Researcher: The target is UPF0102 protein E6I52_03810 from a Chloroflexota bacterium.

Target sequence: MTGHNISLGHFGELVAETHLVRSGATVLARNYRFQPGEIDLIVEHDDDLVAVEVKTRTELDLETPEEAVTRWKLRRMALGLQTFAAENDMLERHWRLDVVAVDIDLDGNVRRCEHIRDAYDG

Starting antibody Fv, numbered sequentially along each chain: VH: EVQLVESGGGLIQPGGSLRLSCAASGLDISWYNMHWVRQAPGKGLEWVSVLNMLGLTYYADSVKGRFTISRNNSKNTLYLQMNSLRAEDTAIYYCARFRRKALDSWGQGTLVTVSS VL: DIQMTQSPSSVSASVGDRVTITCRASQGIRNFLAWYQQKPGKAPQLLIYAASNLHSGVPPRFSGSGSGTDFTLTITSLQPEDFASYYCQQNLRPNRLTFGGGTKVEIK

Here is the predicted structure of the unmutated complex.
């Protein structure tokens, strides 16, 4: 089972990272921890500072991955990203929050990797 | 519904001080970059200042050193302390919320007149 | 600072006319450009963000275009309620904004 090398969530993060890098993003941090939360990925894309929430599900899940990201979670991500920006002299950058939804079938194949830009609505 | 209500404007002599307030409802101002923008009578819009989510402040050159932006999170209120006022500071002062790369919500404004 | 040059400074037009307002930045600002409408005696209101996106509730007769240094606001069928001043505003960096000089649209 998972927990030996890679969990389903970690696999989803690798899929999301690959997608983002292929689209021209540069990874700045993985699993960035701040009080009171964590950001799955922080990337730079087109001079924007981007915090990315990666949501992964299988075919058995009833909820779409993007439906699982609450407004409360997005708000905390925004604060964490601003903290990261302050620590790295990036407060002059525009920022945004993105969601990457990863659908994995029962055989472990990636069926969909959907990038939802600018998910934060305040 | 988001509402921003400015107050504290009035008539003051050059060299005087005023404190403007912007009371917010329908949003938590600590979540956003909050701005002051002014408009002299018959003139265009001029950006004045911003307070970011972390409490860092930035100012237009014309007001730097004289104006201080701040907030009180428990009262959900933004402030602009204006010292050493000059005639050219005469304007309607607006507070505004920055969201999605624009100032998407504005207050009604409060008039500051600096005249001897 | 990034200078925003807006033209014309005023325009007189009739109801139903197409009105075009331009805004030029002194350096490239990509699509970090917003348009605001200000009716007489009122606060400004957001029309367009990121050069071309209509803000919620804005009538479809308004449109924005451009990127880099040259931007355009178009009203395709001028209505009596569109009598107002219009401002462009760059926000290439979120901590320092600049407005254009404004365009007064007069209905006549």
């Amino acid at each position: 089972m998972t927990g030996h090398n890679i969990s389903l969530g970690h696999f989803g993060e690798l899929v999301a990272e690959t997608h983002l890098v292929r689209s021209g993003a540069t990874v700045l941090a993985r699993n960035y921890r701040f009080q009171p939360g964590e950001i799955d990925l922080i990337v730079e894309h087109d001079d924007d500072l981007v915090a990315v929430e990666v949501k992964t599900r299988t075919e058995l899940d009833l909820e779409t991955p993007e439906e699982a990201v609450t407004r409360w979670k997005l708000r905390r991500m925004a604060l964490g990203l601003q903290t990261f920006a302050a620590e790295n002299d990036m407060l002059e950058r525009h920022w945004r929050l993105d969601v990457v939804a990863v659908d994995i079938d029962l055989d472990g194949n990636v069926r969909r990797c959907e990038h939802i830009r600018d998910a934060y609505d305040g | 519904e988001v509402q921003l209500v400015e107050s504290g404007g009035g008539l003051i002599q050059p060299g005087g001080s005023l404190r403007l307030s912007c009371a917010a409802s329908g949003l938590d101002i600590s979540w956003y970059n909050m701005h002051w923008v002014r408009q002299a009578p018959g003139k265009g819009l001029e950006w004045v200042s911003v307070l970011n989510m972390l409490g860092l402040t930035y100012y237009a050159d014309s007001v730097k050193g004289r104006f201080t932006i701040s907030r009180n999170n428990s009262k959900n209120t933004l402030y602009l302390q204006m010292n050493s006022l000059r005639a050219e500071d005469t304007a309607i002062y607006y507070c505004a919320r920055f969201r999605r790369k624009a100032l998407d919500s504005w207050g009604q404004g409060t008039l500051v007149t600096v005249s001897s | 600072d990034i200078q925003m040059t807006q033209s014309p400074s005023s325009v007189s037009a009739s109801v139903g006319d197409r009105v075009t307002i331009t805004c030029r930045a002194s350096q490239g600002i990509r699509n970090f450009l917003a348009w605001y409408q200000q009716k007489p005696g009122k606060a400004p209101q957001l029309l367009i963000y990121a050069a071309s996106n209509l803000h919620s509730g804005v009538p479809p007769r308004f449109s924005g275009s451009g990127s880099g240094t040259d931007f355009t606001l178009t009203i395709t069928s001028l209505q009596p309620e569109d009598f107002a001043s219009y401002y462009c505003q760059q926000n290439l960096r979120p901590n320092r904004l600049t407005f254009g000089g404004g365009t007064k649209v007069e209905i006549k």

Modeller: All structures and outcomes here are computed, not measured.

Researcher: Heavy Met53 packs against the target's Ala78, Leu79, Gln82 and Trp95, while light Asn95 grazes its Leu91 and Glu92. Is predicted binding tighter or looser after heavy methionine 53 to leucine with light asparagine 95 to threonine?

Modeller: Tighter, so this mutant becomes the parent sequence. Heavy Leu53 keeps target Ala78 and Leu79, and light Thr95 hydrogen-bonds to target Glu92. That bond may help, but neither substitution is isolated.

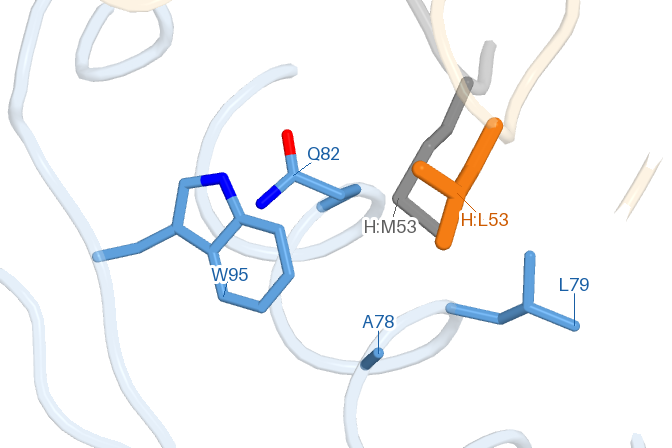
Heavy methionine 53 to leucine near target Ala78, Leu79, Gln82 and Trp95, with the old side chain gray, the new orange and target residues blue. Each close-up shows one of several predicted models, with close polar atoms joined by dashes; the text counts only contacts that most of the models share.

Researcher: Light Arg30 forms a salt bridge with target Asp48, and light Leu92 brushes target His94. Would light arginine 30 to tyrosine with leucine 92 to valine give a better predicted binder?

Modeller: No, a far worse one, with no reliable placement on the target. Losing a positive charge beside an aspartate is a plausible cause, though the valine may contribute.

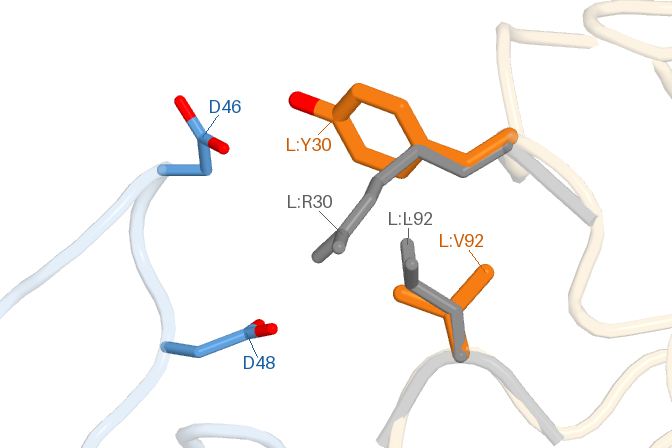
Light arginine 30 to tyrosine and leucine 92 to valine, overlaid on the parent's pose near target Asp46 and Asp48.

Researcher: Heavy Asn52 skims target Gln82 and Leu91, and heavy Arg99 pairs with target Asp121. Does heavy asparagine 52 to valine with arginine 99 to aspartate undermine the parent's predicted binding?

Modeller: Yes, severely, leaving no dependable pose. Two aspartates would repel, which makes the charge reversal the likelier culprit.

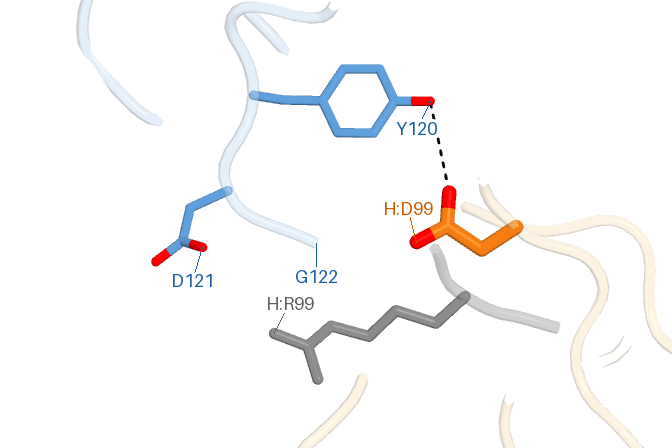
Heavy arginine 99 to aspartate near target Tyr120, Asp121 and Gly122.

Researcher: Light Pro94, in CDR-L3, rests on target Arg93. Does proline 94 to glutamate favour binding or disfavour it?

Modeller: The prediction disfavours it. The glutamate only grazes target Gln82 and Trp95, apparently giving up packing without finding a charged partner.

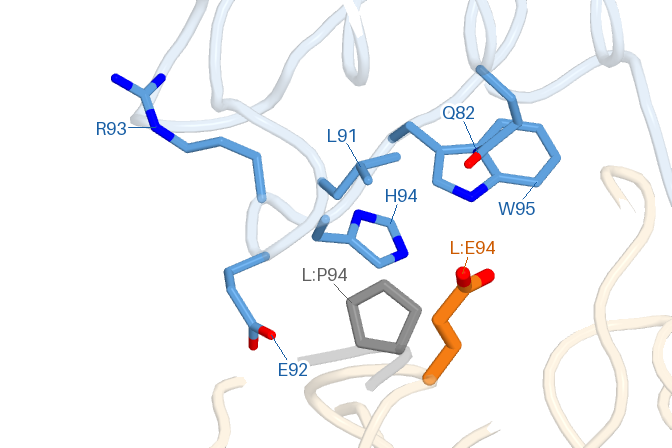
Light proline 94 to glutamate near target Gln82, Arg93 and Trp95.

Researcher: At that same contact with target Arg93, is the antibody predicted to bind better with light proline 94 to leucine?

Modeller: Yes, better, and this becomes the parent. The leucine packs along target Glu92, Arg93 and His94, and hydrogen-bonds to Glu92 backbone to backbone. Unlike proline, it has an amide hydrogen to donate, which probably helps alongside the wider packing.

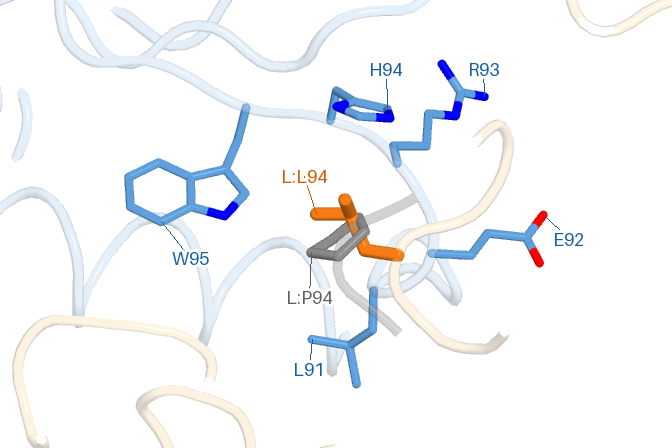
Light proline 94 to leucine near target Glu92, Arg93 and His94.

Researcher: Heavy Trp31, in CDR-H1, lies against target Arg71, Arg75, Tyr120 and Gly122, with a backbone hydrogen bond to Tyr120. Tighter or looser after tryptophan 31 to leucine?

Modeller: Looser, in the prediction. Leucine reaches only target Arg75 and Tyr120, and the hydrogen bond goes. This broad surface seems to need the large ring.

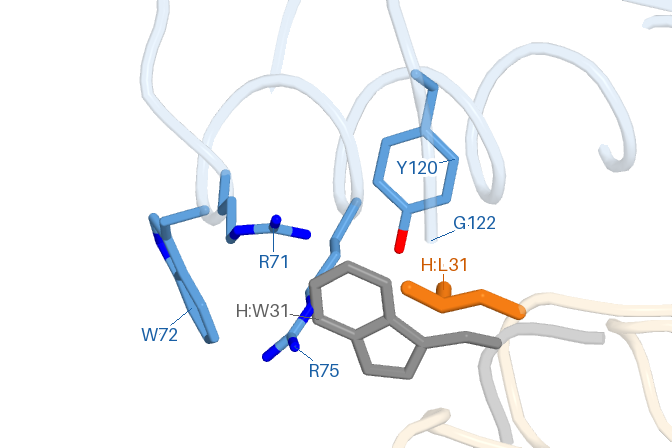
Heavy tryptophan 31 to leucine near target Arg71, Arg75, Tyr120 and Gly122.

Researcher: Heavy Leu54 touches target Gln82, and light Leu94 lines the target's Glu92 to His94 loop. Would ordering heavy leucine 54 to glutamate with light leucine 94 to asparagine get me a better binder?

Modeller: No, a far worse one is predicted. The pose shifts. Heavy Glu54 still meets target Gln82, while light Asn94 keeps the backbone bond but packs only on target Glu92. Either polar replacement could be costing hydrophobic contact.

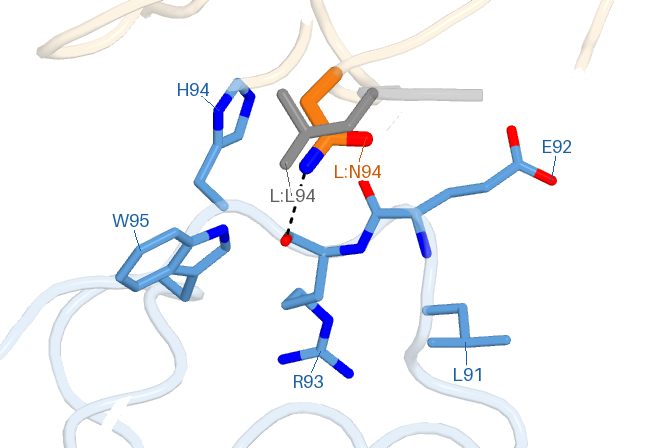
Light leucine 94 to asparagine near target Glu92, Arg93 and His94.

Researcher: Light Leu92 brushes target Glu92 and His94, and light Arg93 makes a salt bridge to that glutamate. Does light leucine 92 to tyrosine with arginine 93 to threonine undermine predicted binding?

Modeller: No, it keeps pace, and the parent stays. The tyrosine remains peripheral, and the threonine still packs on target Glu92, so the salt bridge looks dispensable.

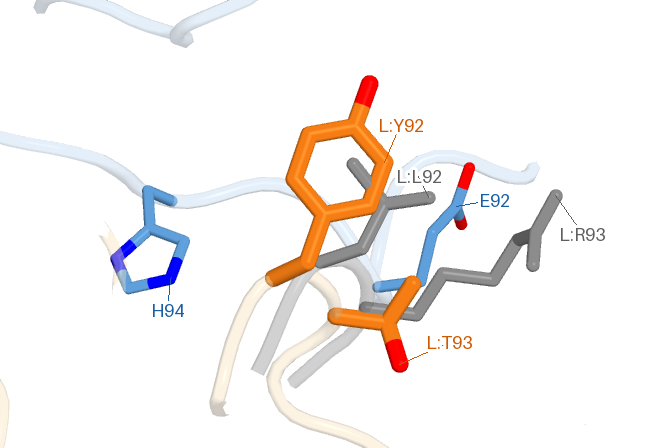
Light leucine 92 to tyrosine and arginine 93 to threonine near target Glu92 and His94.

Researcher: Heavy Leu53 now contacts target Ala78, Gln82 and Trp95, and light Arg93 still pairs with target Glu92. Does heavy leucine 53 to methionine with light arginine 93 to lysine favour binding?

Modeller: The prediction leans neither way, so neither is kept. Methionine trades target Gln82 for Leu79, and lysine preserves the salt bridge, as suits two conservative substitutions.

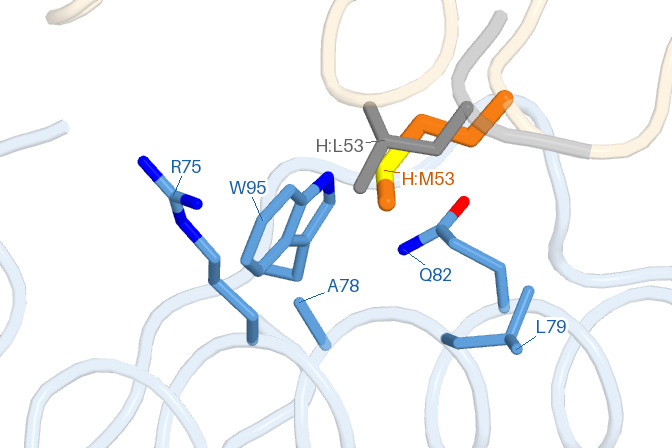
Heavy leucine 53 to methionine near target Ala78, Leu79, Gln82 and Trp95.

Researcher: Light Leu94 packs along target Glu92, Arg93 and His94. Is predicted binding better with leucine 94 to glycine?

Modeller: No, far worse, and no convincing complex emerges. Glycine removes the packing and probably loosens CDR-L3.

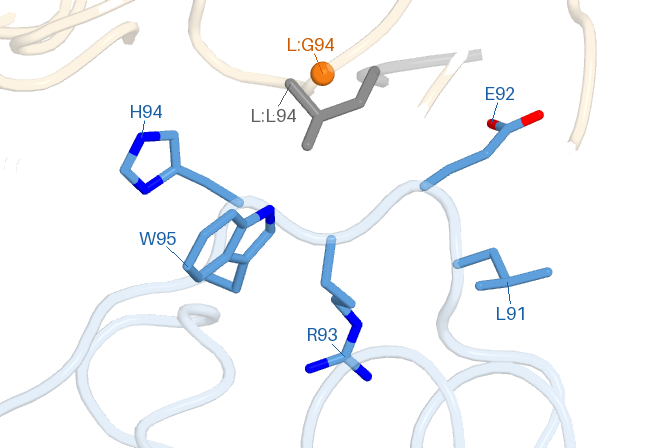
Light leucine 94 to glycine near target Glu92, Arg93 and His94.

Researcher: Against those same residues, tighter or looser after light leucine 94 to tyrosine?

Modeller: Predicted to be much looser. Tyrosine hydrogen-bonds to the backbone of target Leu91, but loses the backbone pairing with Glu92 and the packing on His94. The ring may be too bulky to sit as leucine does.

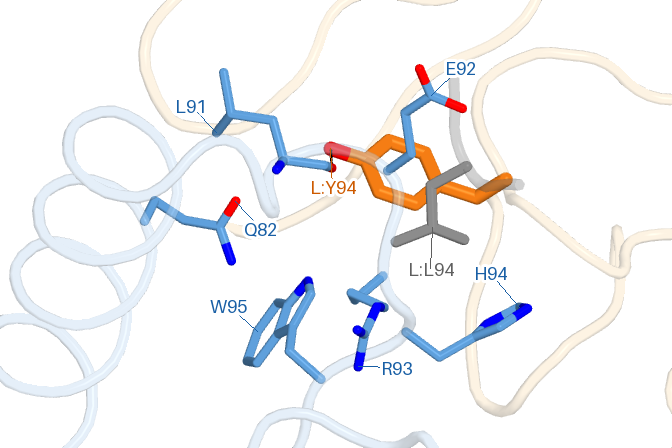
Light leucine 94 to tyrosine near target Leu91, Glu92, Arg93 and His94.

Researcher: Heavy Leu53, in CDR-H2, sits between target Trp95 and the helix carrying Ala78 and Gln82. Would leucine 53 to tyrosine give a better predicted binder?

Modeller: No, a far worse one. Tyrosine touches target Ala78, Leu79 and Gln82 but not Trp95, and heavy Trp31 loses its bond to target Tyr120. The site seems to suit aliphatic chains over a rigid, polar-tipped ring.

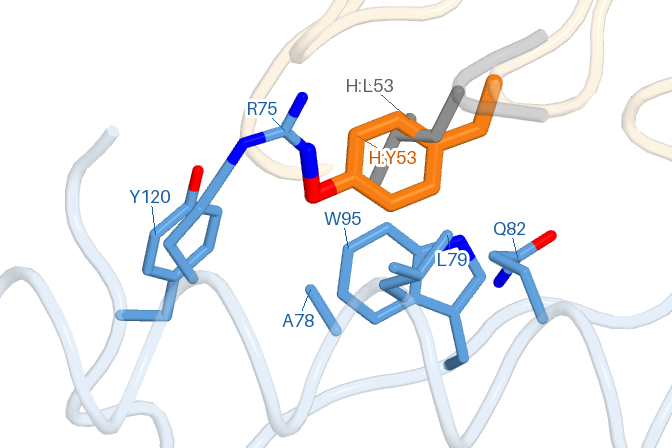
Heavy leucine 53 to tyrosine near target Ala78, Leu79, Gln82 and Trp95.

Researcher: Light Arg30 now binds target Asp47 and the backbone of Asp46, while light Arg93 pairs with target Glu92. Does light arginine 30 to lysine with arginine 93 to lysine undermine predicted binding?

Modeller: No, it builds on it, and both join the parent. Both salt bridges survive, and light Lys30 and Phe32 now pack on target Asp47. That closer fit may explain the gain, though neither lysine is tried alone.

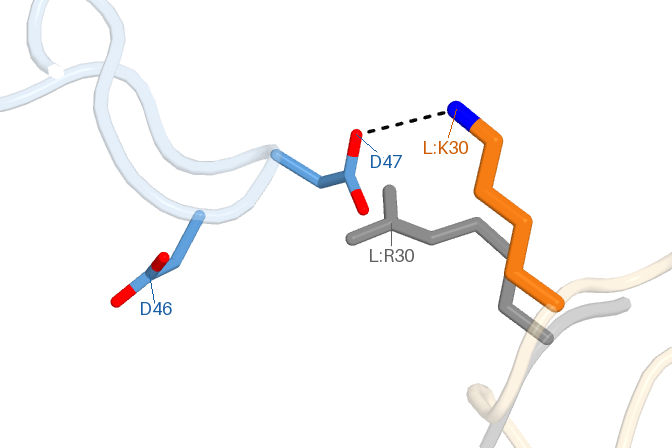
Light arginine 30 to lysine near target Asp46 and Asp47.

Researcher: Heavy Leu53 meets target Ala78, Gln82 and Trp95, and light Leu94 holds the target's Glu92 loop. Does heavy leucine 53 to methionine with light leucine 94 to proline favour binding?

Modeller: The prediction strongly disfavours it. Methionine adds target Leu79, and proline keeps the packing but loses the backbone bond. Since leucine beats proline in their earlier direct comparison, proline is the main suspect.

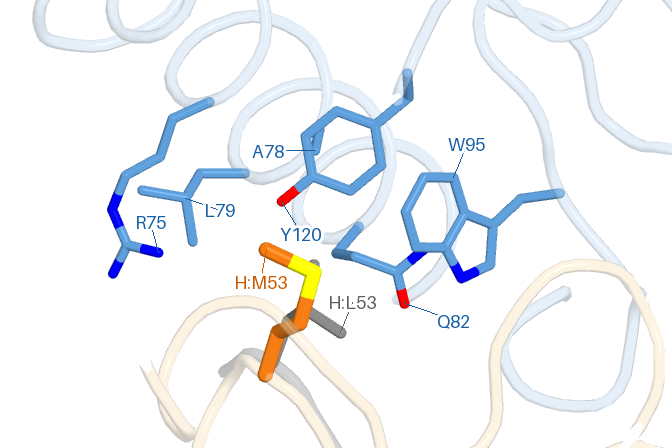
Heavy leucine 53 to methionine near target Ala78, Leu79, Gln82 and Trp95.

Researcher: Heavy Asn52 skims target Gln82 and Leu91, and heavy Leu56 rests on that leucine. Is predicted binding better with heavy asparagine 52 to phenylalanine and leucine 56 to threonine?

Modeller: No, about the same, so the parent stays. Both pack on target Leu91. This patch may be tolerant, or the substitutions may cancel.

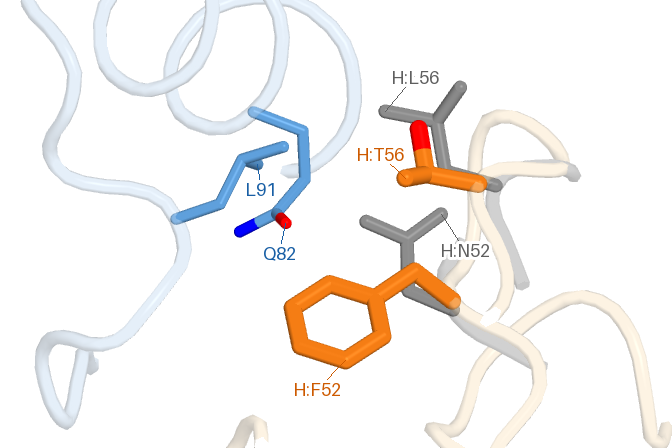
Heavy asparagine 52 to phenylalanine and leucine 56 to threonine near target Gln82 and Leu91.

Researcher: Light Asn91 packs on target His94 and makes a backbone hydrogen bond to it. Tighter or looser after asparagine 91 to histidine?

Modeller: Looser, as modelled. Those contacts persist, but heavy Phe98 and Lys101 come off target His94, and heavy Arg100 switches from target Asp118 to Asp121. The larger side chain may crowd CDR-H3.

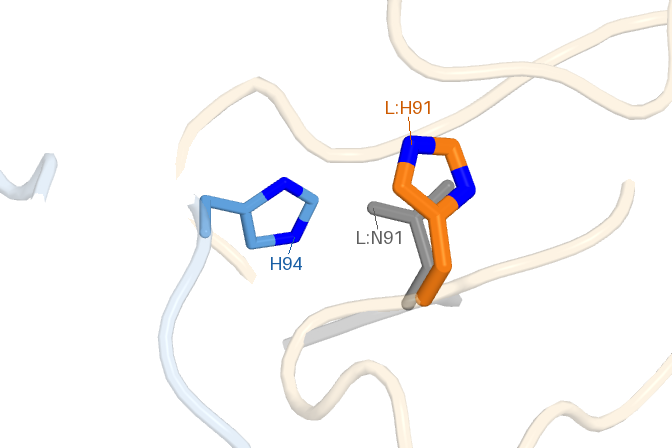
Light asparagine 91 to histidine near target His94.

Researcher: Heavy Ser30 hydrogen-bonds to target Arg75. Would serine 30 to arginine give a better predicted binder?

Modeller: Yes, a better one, and it is kept. The arginine makes no lasting target contact. Heavy Trp31 trades packing on target Arg71 and Tyr120 for Leu79, and heavy Tyr32 bonds to the backbone of target Asp121. The contacts don't clearly explain the gain.

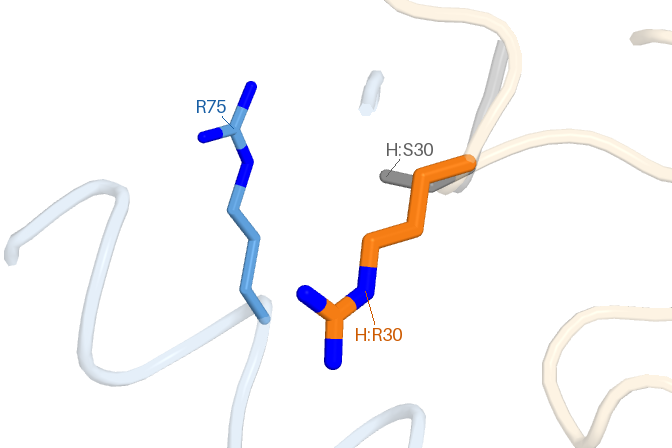
Heavy serine 30 to arginine near target Arg75.

Researcher: Which design is best overall?

Modeller: That last mutant, predicted to bind far better than the start, with a confidently modelled interface. It carries heavy Arg30 and Leu53, and light Lys30, Lys93, Leu94 and Thr95.

Final sequence: VH: EVQLVESGGGLIQPGGSLRLSCAASGLDIRWYNMHWVRQAPGKGLEWVSVLNLLGLTYYADSVKGRFTISRNNSKNTLYLQMNSLRAEDTAIYYCARFRRKALDSWGQGTLVTVSS VL: DIQMTQSPSSVSASVGDRVTITCRASQGIKNFLAWYQQKPGKAPQLLIYAASNLHSGVPPRFSGSGSGTDFTLTITSLQPEDFASYYCQQNLKLTRLTFGGGTKVEIK

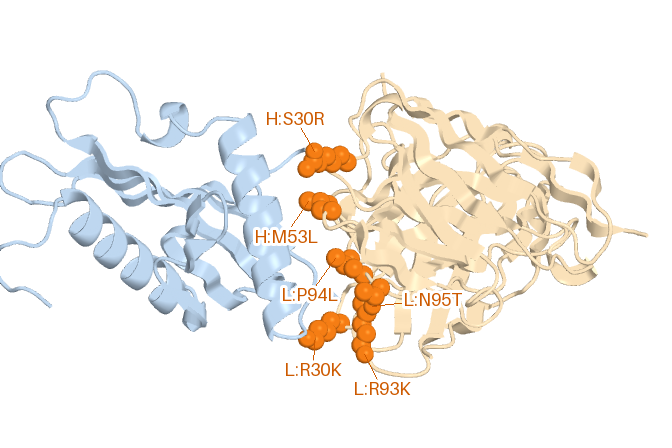
The final complex, with the target pale blue, the antibody pale orange and side chains that differ from the start as orange spheres.

Researcher: What does this target want from a binder?

Modeller: The predictions favour leucine at light 94, packing along the target's Glu92 to His94 loop and pairing with its backbone, with a compact asparagine at light 91. They favour tryptophan at heavy 31 against target Arg75, and leucine or methionine at heavy 53 near target Trp95. Positive side chains at light 30 and heavy 99 appear to suit target Asp47 and Asp121, although the evidence comes from paired substitutions. Arginine at heavy 30 helps for unclear reasons, and light 92 and 93 seem more forgiving.

They argue against glycine, proline, glutamate, tyrosine and probably asparagine at light 94, tyrosine at heavy 53, leucine at heavy 31, histidine at light 91, and removing positive charge opposite the target's aspartates.